User: A lone tryptophan sits in a strand near the end of my target, a bacterial putative peptidase S24, within the site that a 68-residue minibinder covers.

The target is: MRLILIDGDSMEPTLRSGDQVIVNVARRSPSPPGIFIVFDGLGLVAKQIEVIANSEPPRVHIISTNRRNPTYERTLDEINIIGHVIWYGRRL

The starting binder is: HEKLERFRFTLKPGAREELAENLDEVIEIIAKSLAKELGRDFEEIYRTVKKMMKKLLNNKEGEVEFEV

Modelled complex:
């Protein structure tokens, strides 16, 4: 398990900058879909990830709940999934 | 009351078993981070976090709010 500080707005309103998340680093598969921490080549980001059915090679939708951030698509082997987000803590 | 800090803990839907199987490790990680952030005694924060994490696992909504 890892604790990661959220920095950015791509998952607002679900996750906000300053939120802390617990990440299960033993779970790196995006099936079933969920919120994952990924390294996208620029840094660590939280994204909702869904496998695209019947894709060869396997492809995923990388989804932001913040509508200002576009959904995009990658092959599964292009992305580095760090782990599955299971918990978050927010200072009110 | 003047220096109480408020928090919300949220369990992601479908992660209840994942959290429960790792509960002691998760409690320790959160308590270390929170005690450091607040400049508070670790043992005091650990007891509170443990209590709140257990409530979180038993809570149907998967969310608890509390003050420290």
């Amino acid at each position: 398990m890892r604790l990661i500080l959220i920095d950015g707005d791509s998952m607002e309103p679900t996750l906000r900058s300053g939120d802390q998340v617990i990440v299960n680093v033993a779970r790196r598969s995006p099936s079933p879909p969920g919120i994952f921490i990924v390294f996208d080549g620029l840094g660590l980001v939280a994204k909702q990830i869904e496998v695209i059915a019947n894709s060869e090679p396997p492809r995923v939708h990388i989804i932001s709940t913040n509508r200002r951030n576009p959904t995009y698509e990658r092959t599964l082997d292009e992305i580095n999934i760090i782990g599955h987000v299971i918990w978050y803590g927010r200072r009110l | 009351h003047e220096k109480l800090e408020r928090f919300r803990f949220t369990l992601k839907p479908g992660a209840r078993e994942e959290l429960a199987e790792n509960l002691d490790e998760v409690i320790e990680i959160i308590a270390k981070s929170l005690a450091k952030e607040l400049g508070r005694d670790f043992e005091e924060i650990y007891r509170t976090v443990k209590k709140m994490m257990k409530k979180l696992l038993n809570n149907k909504e998967g969310e608890v709010e509390f003050e420290v």

How do they fit together?

Advisor: All structures and binding changes here are computed predictions, not laboratory measurements. The binder's first strand and the following loop pair with the target's backbone from Ile86 to Leu92. Its first helix lies across target Met1, Leu3, Ile22 and Ile86, while binder Phe9, Ile30 and Met53 surround that tryptophan, Trp87.

User: What do Glu18Arg, Glu25His and Leu38Tyr do together in the first helix?

Advisor: They are predicted to weaken binding greatly, so the start remains the running best. Binder Glu18 originally hydrogen-bonds to target Asn24 and His84 and forms a salt bridge with Arg27. Binder Glu25 bonds to the backbone of target Met1, and Leu38 grazes target Arg91. The variant cannot be placed reliably. Repulsion between the new arginine and target Arg27 is plausible, but no substitution is isolated.

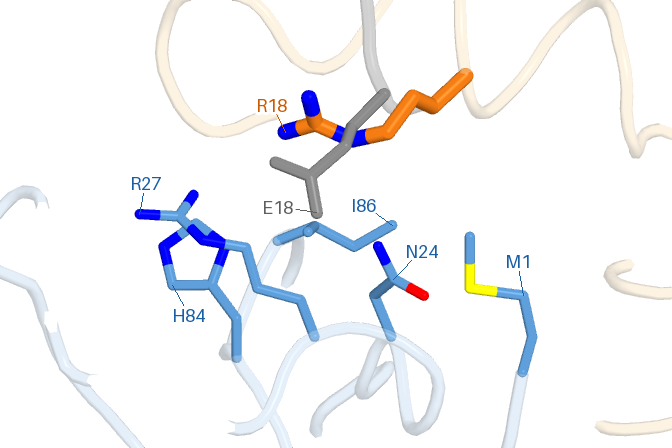
Binder Glu18Arg, with the old side chain gray, the new one orange, and target Met1, Asn24, Arg27, His84 and Ile86 blue. The close-ups each come from a single predicted structure, whose polar contacts are dashed; a bond that most other predictions lack is treated as absent in the text.

User: And Arg6Met, Leu19Phe and Glu25Lys?

Advisor: The modelled interaction gets weaker, and all are dropped. Binder strand position 6 keeps its contacts with target Leu92. In the helix, Phe19 rests against target Trp87 instead of Ile86, and Lys25 loses the hydrogen bond and packing with target Met1. That loss may matter, although binder Ile30 gains contact with target Leu3.

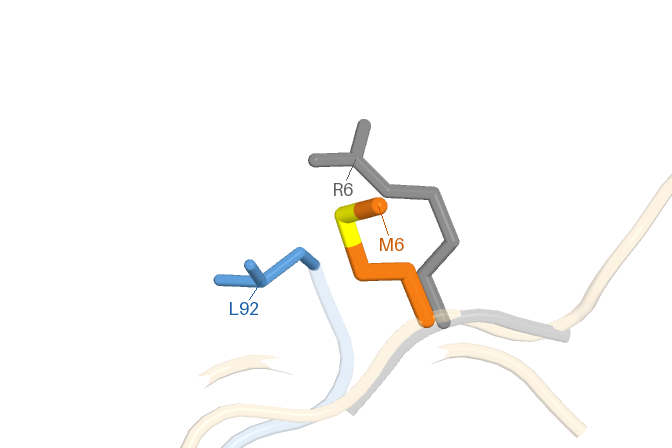
Binder Arg6Met beside target Leu92.

User: What about Thr10Gly, in the first strand?

Advisor: Predicted binding is improved, making this the running best. Glycine keeps the backbone hydrogen bond to target Tyr88 but gives up threonine's packing against it. Binder Arg8 now lies against that tyrosine, and binder Glu63 hydrogen-bonds to it. Glycine usually suits strands poorly, but here it may make room for the ring to meet other partners.

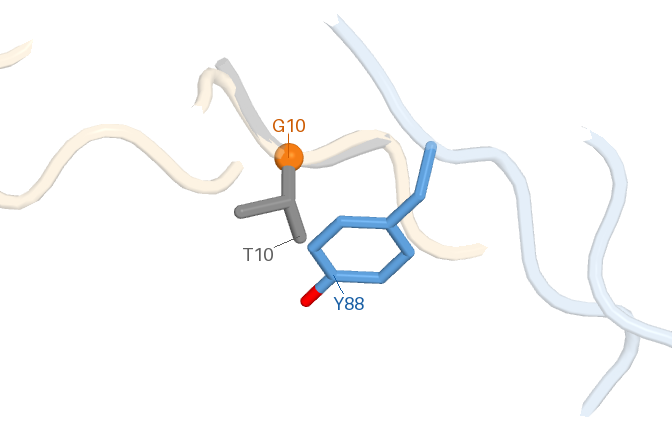
Binder Thr10Gly beside target Tyr88.

User: How does Arg8Lys fare, in the same strand?

Advisor: Predicted binding is essentially unchanged, so arginine stays. Both residues touch target Tyr88 and Leu92, bond to the backbone of target Arg90, and hold a positive charge near its side chain. Binder Lys12 trades packing against target Ile86 for Ile35, with no evident net effect.

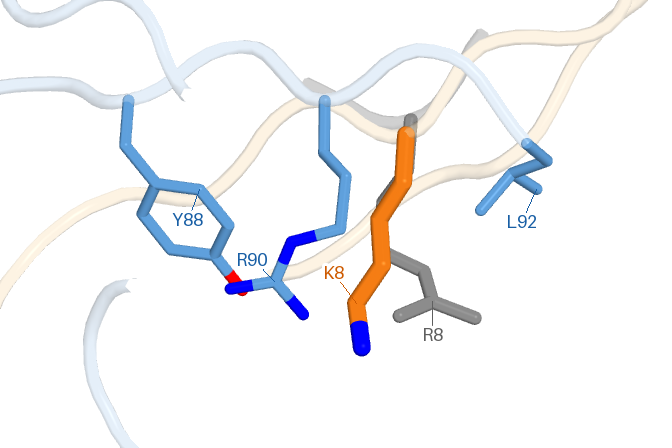
Binder Arg8Lys with target Tyr88, Arg90 and Leu92.

User: And Ile30Val, in the first helix?

Advisor: The modelled interaction holds steady, and Ile30 is retained. Valine is one carbon smaller but still reaches target Ile22 and Trp87, so either branched hydrophobic residue seems to suit this patch.

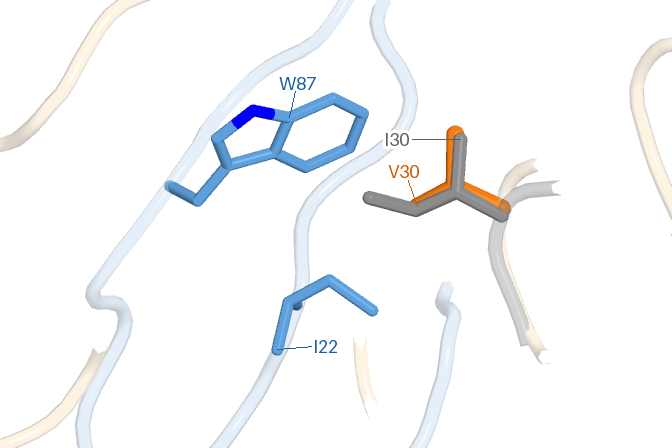
Binder Ile30Val with target Ile22 and Trp87.

User: What if Ile30Val comes with Arg8Gln and Glu18Leu?

Advisor: That combination is computed to be unfavorable and is set aside. Binder Val30 keeps its contacts, and Gln8 keeps the strand pairing while adding a hydrogen bond to target Tyr88. Leu18, however, cannot reproduce glutamate's bonds to target Asn24, His84 and Arg27, and binder Leu19 loses its packing with target Ile86. The lost polar bonds are a likely cause, though unproven.

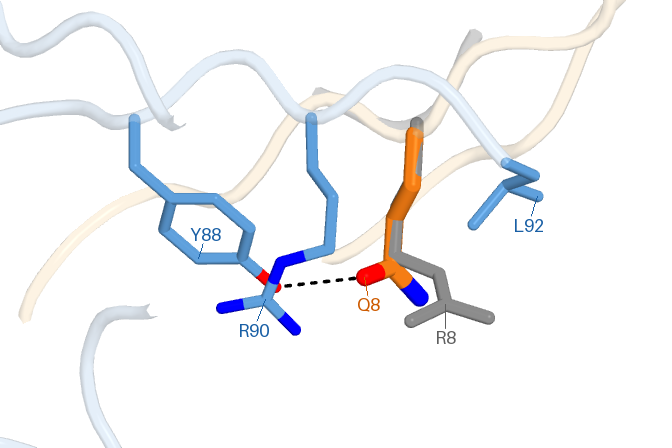
Binder Arg8Gln with target Tyr88, Arg90 and Leu92.

User: What happens with Phe9Leu, Glu18His and Leu38Val?

Advisor: Predicted binding is sharply reduced, and the running best stands. No dependable arrangement of the complex emerges, so only the old contacts offer clues. The substitutions remove an aromatic partner of target Trp87, the negative charge facing target Arg27, and a leucine that skims target Arg91. Any of these could contribute.

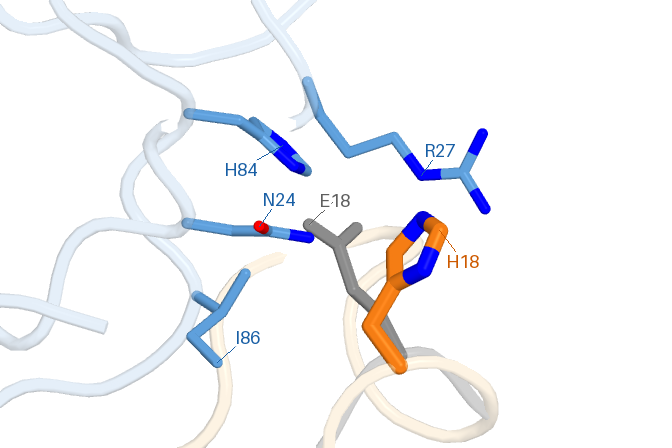
Binder Glu18His with target Asn24, Arg27, His84 and Ile86.

User: How about Ser33Ala, in the first helix?

Advisor: It is computed to be about neutral, so serine stays. Alanine loses the hydrogen bond to target Gln20 and only brushes target Leu3. That bond apparently adds little, perhaps because water can serve as a partner instead.

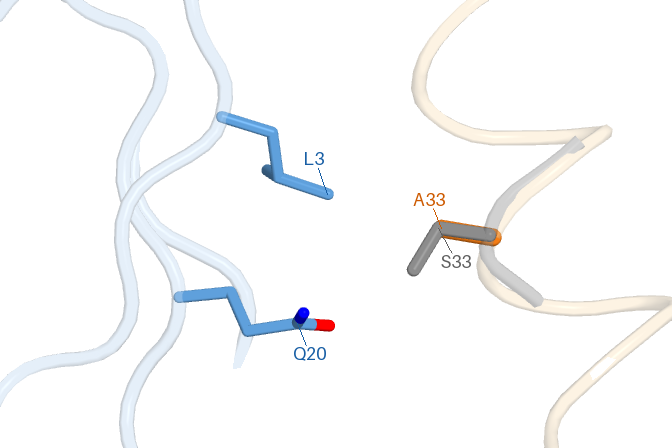
Binder Ser33Ala with target Leu3 and Gln20.

User: And Leu19Ala, earlier in that helix?

Advisor: There is little change in predicted binding, and leucine is kept. Alanine hardly reaches target Ile86, which leucine rests against. Meanwhile binder Phe9 gains contact with target Gly89, and binder Lys12 with target Ile35. These may compensate, or leucine's contact may simply be minor.

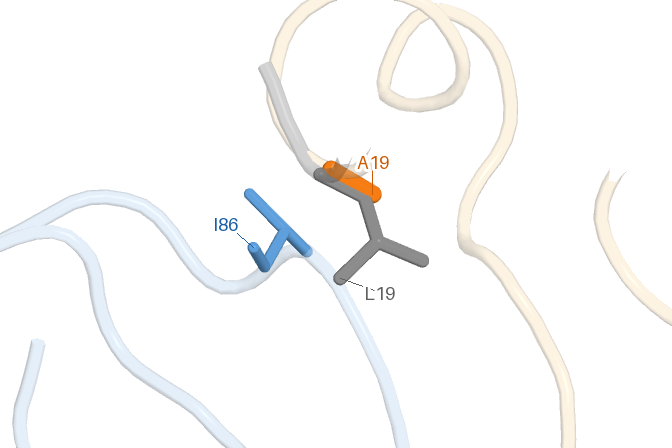
Binder Leu19Ala beside target Ile86.

User: Back in the first strand, what does Gly10Ser do?

Advisor: It is predicted to weaken binding, so glycine remains. Serine keeps the backbone bond and presses against target Tyr88, while binder Arg8 loses its contact with that residue. Binder Lys12 also loses its backbone bond and packing with target Ile86, picking up Ile35. Even a small side chain here seems to disturb its neighbors.

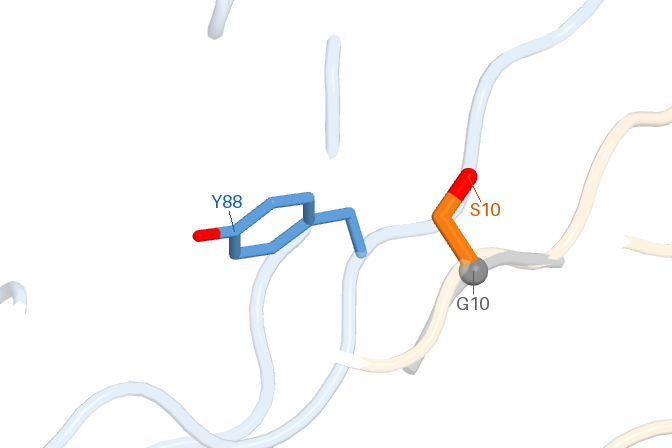
Binder Gly10Ser beside target Tyr88.

User: And Gly10Asn?

Advisor: Predicted binding is again reduced, and the variant is dropped. Asparagine keeps the backbone bond and lies against target Tyr88, which loses both binder Arg8 and Glu63 as partners. Threonine, serine and asparagine all touch this tyrosine at the expense of Arg8, suggesting that the space is better left open.

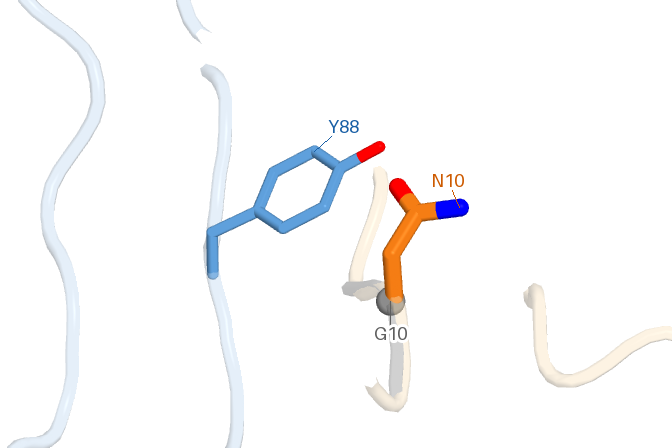
Binder Gly10Asn beside target Tyr88.

User: What comes of Arg8Ala?

Advisor: The modelled interaction is about as strong as before, and the running best stays. Alanine keeps the backbone bond to target Arg90 and the contact with Leu92. It gives up packing with target Tyr88 but also removes a positive charge near Arg90, so the effects may cancel.

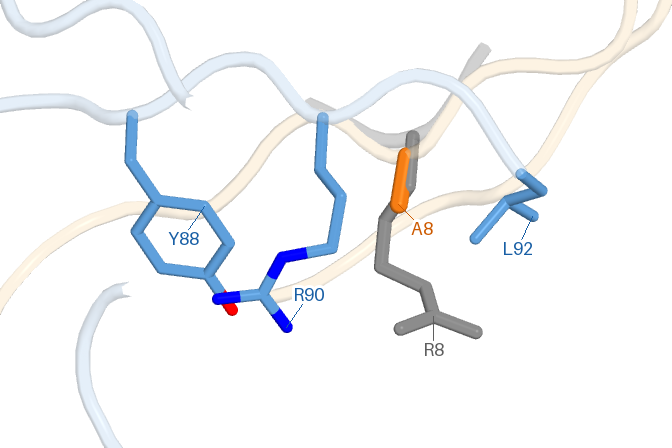
Binder Arg8Ala with target Tyr88, Arg90 and Leu92.

User: What about Leu56Phe, in the second helix?

Advisor: This is computed to be strongly unfavorable and is not kept. Both side chains only graze target Trp87. Elsewhere, binder Glu18 and Leu19 lose packing with target Asn24 and Ile86, respectively, while binder Phe9 and Glu63 gain it with target Gly89 and Tyr88. These shifts do not readily explain so large an effect; the ring may disrupt the binder's own core.

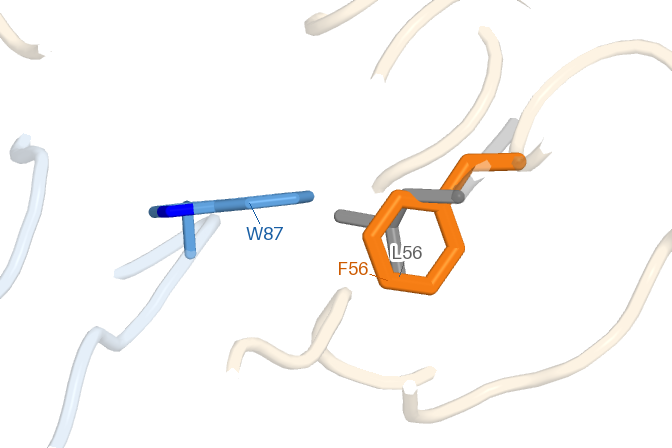
Binder Leu56Phe beside target Trp87.

User: How does Lys12Leu in the loop fare with Lys36Glu and Glu37Leu in the first helix?

Advisor: The modelled interaction gets stronger, and all three join Gly10 in the running best. Binder Leu12 keeps the backbone bond to target Ile86 and the packing with Val85 and Ile86, but touches Trp87 in place of Tyr88. Binder position 36 has no lasting target contact either way, and Leu37 gives up the salt bridge to target Arg91. Leucine plausibly suits the hydrophobic patch by the loop better than lysine, but the gain can only be assigned to the set.

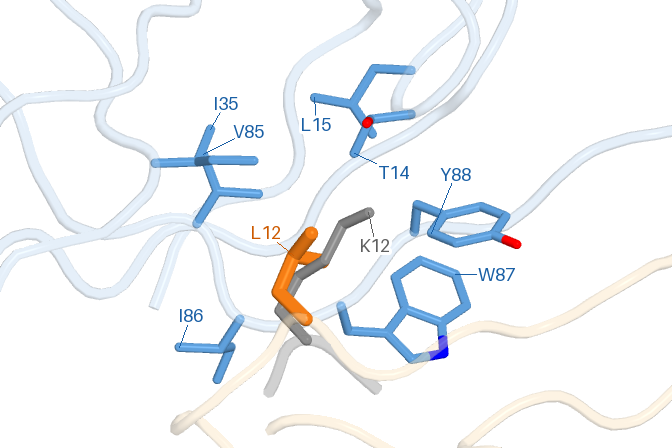
Binder Lys12Leu with target Thr14, Leu15, Ile35, Val85, Ile86, Trp87 and Tyr88.

User: What does Arg8Lys do on this background?

Advisor: Predicted binding is again effectively unchanged, and arginine is retained. Lysine reproduces the packing with target Tyr88 and Leu92, the backbone bond to Arg90 and the like charge beside it.

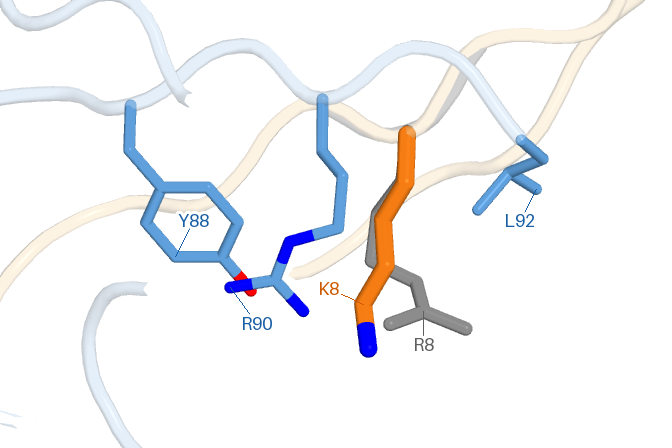
Binder Arg8Lys among target Tyr88, Arg90 and Leu92.

User: And Glu18Phe and Leu37Ala, with Glu63Gly in the second strand?

Advisor: Together they are computed to be roughly neutral, and none is carried forward. Binder Phe18 loses the hydrogen bonds to target Asn24 and His84 but lies against Met1, Asn24 and Ile86. Ala37 loses a faint contact with target Arg91, and Gly63 the bond to target Tyr88.

Elsewhere, binder Arg8 and Pro13 gain hydrogen bonds to target Tyr88 and His84, respectively, and Phe9 meets target Gly89. Binder Asn22, Glu25 and Val26 lose contacts with target Met1 or Ile22. Gains may balance losses, so glutamate at 18 is replaceable in this setting.

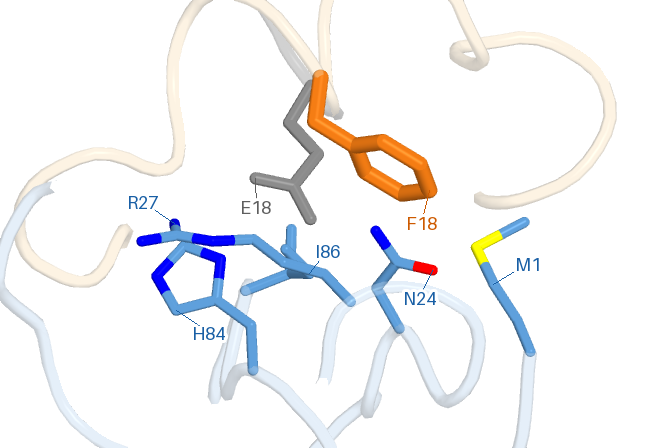
Binder Glu18Phe with target Met1, Asn24, Arg27, His84 and Ile86.

User: What about Leu56His?

Advisor: The modelled interaction gets much weaker, so leucine stays. Histidine loses the slight contact with target Trp87, while binder Phe9 and Glu63 gain packing with target Gly89 and Tyr88. The contacts do not explain the drop. Like phenylalanine, histidine may fit poorly where the binder's fold accommodates leucine.

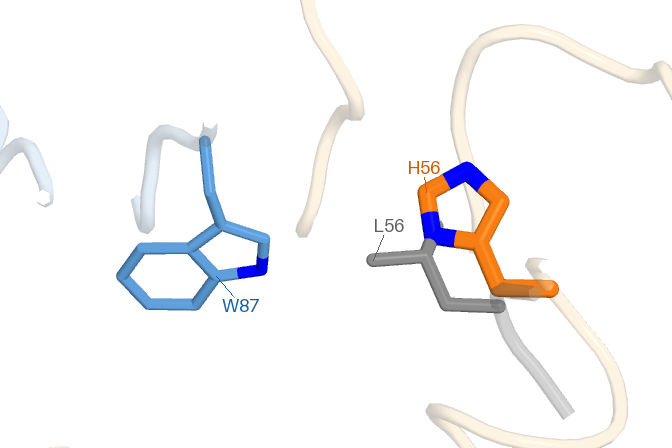
Binder Leu56His beside target Trp87.

User: Which design is best overall?

Advisor: The one carrying Thr10Gly, Lys12Leu, Lys36Glu and Glu37Leu, whose predicted binding is greatly improved over the start.

Its sequence is: HEKLERFRFGLLPGAREELAENLDEVIEIIAKSLAELLGRDFEEIYRTVKKMMKKLLNNKEGEVEFEV

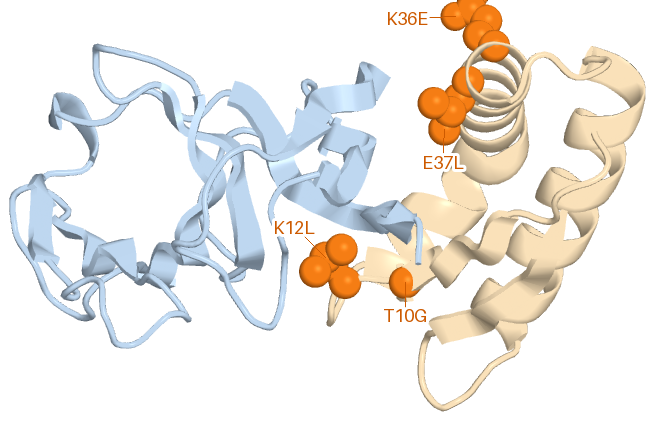
The whole final complex, with the target pale blue, the binder pale orange, and side chains that differ from the start as orange spheres.

User: What does this target want from a binder?

Advisor: The predictions favor backbone pairing from binder positions 6, 8, 10 and 12 to target Leu92, Arg90, Tyr88 and Ile86. Position 10 does best as glycine, leaving room by target Tyr88, whereas position 8 accepts arginine, lysine or alanine.

They also favor hydrophobic cover for target Trp87 from binder Phe9, Met53, isoleucine or valine at 30, and Leu12, whose benefit is seen only alongside Glu36 and Leu37. In the first helix, Glu18 supplies hydrogen bonds to target Asn24 and His84, and Glu25 to target Met1, while positions 19 and 33 each tolerate alanine.

The predictions argue against threonine, serine or asparagine at binder position 10, and strongly against phenylalanine or histidine in place of Leu56, despite its minimal target contact. Arginine, histidine or leucine at 18 and histidine or lysine at 25 also deserve caution, although that evidence comes only from combined substitutions.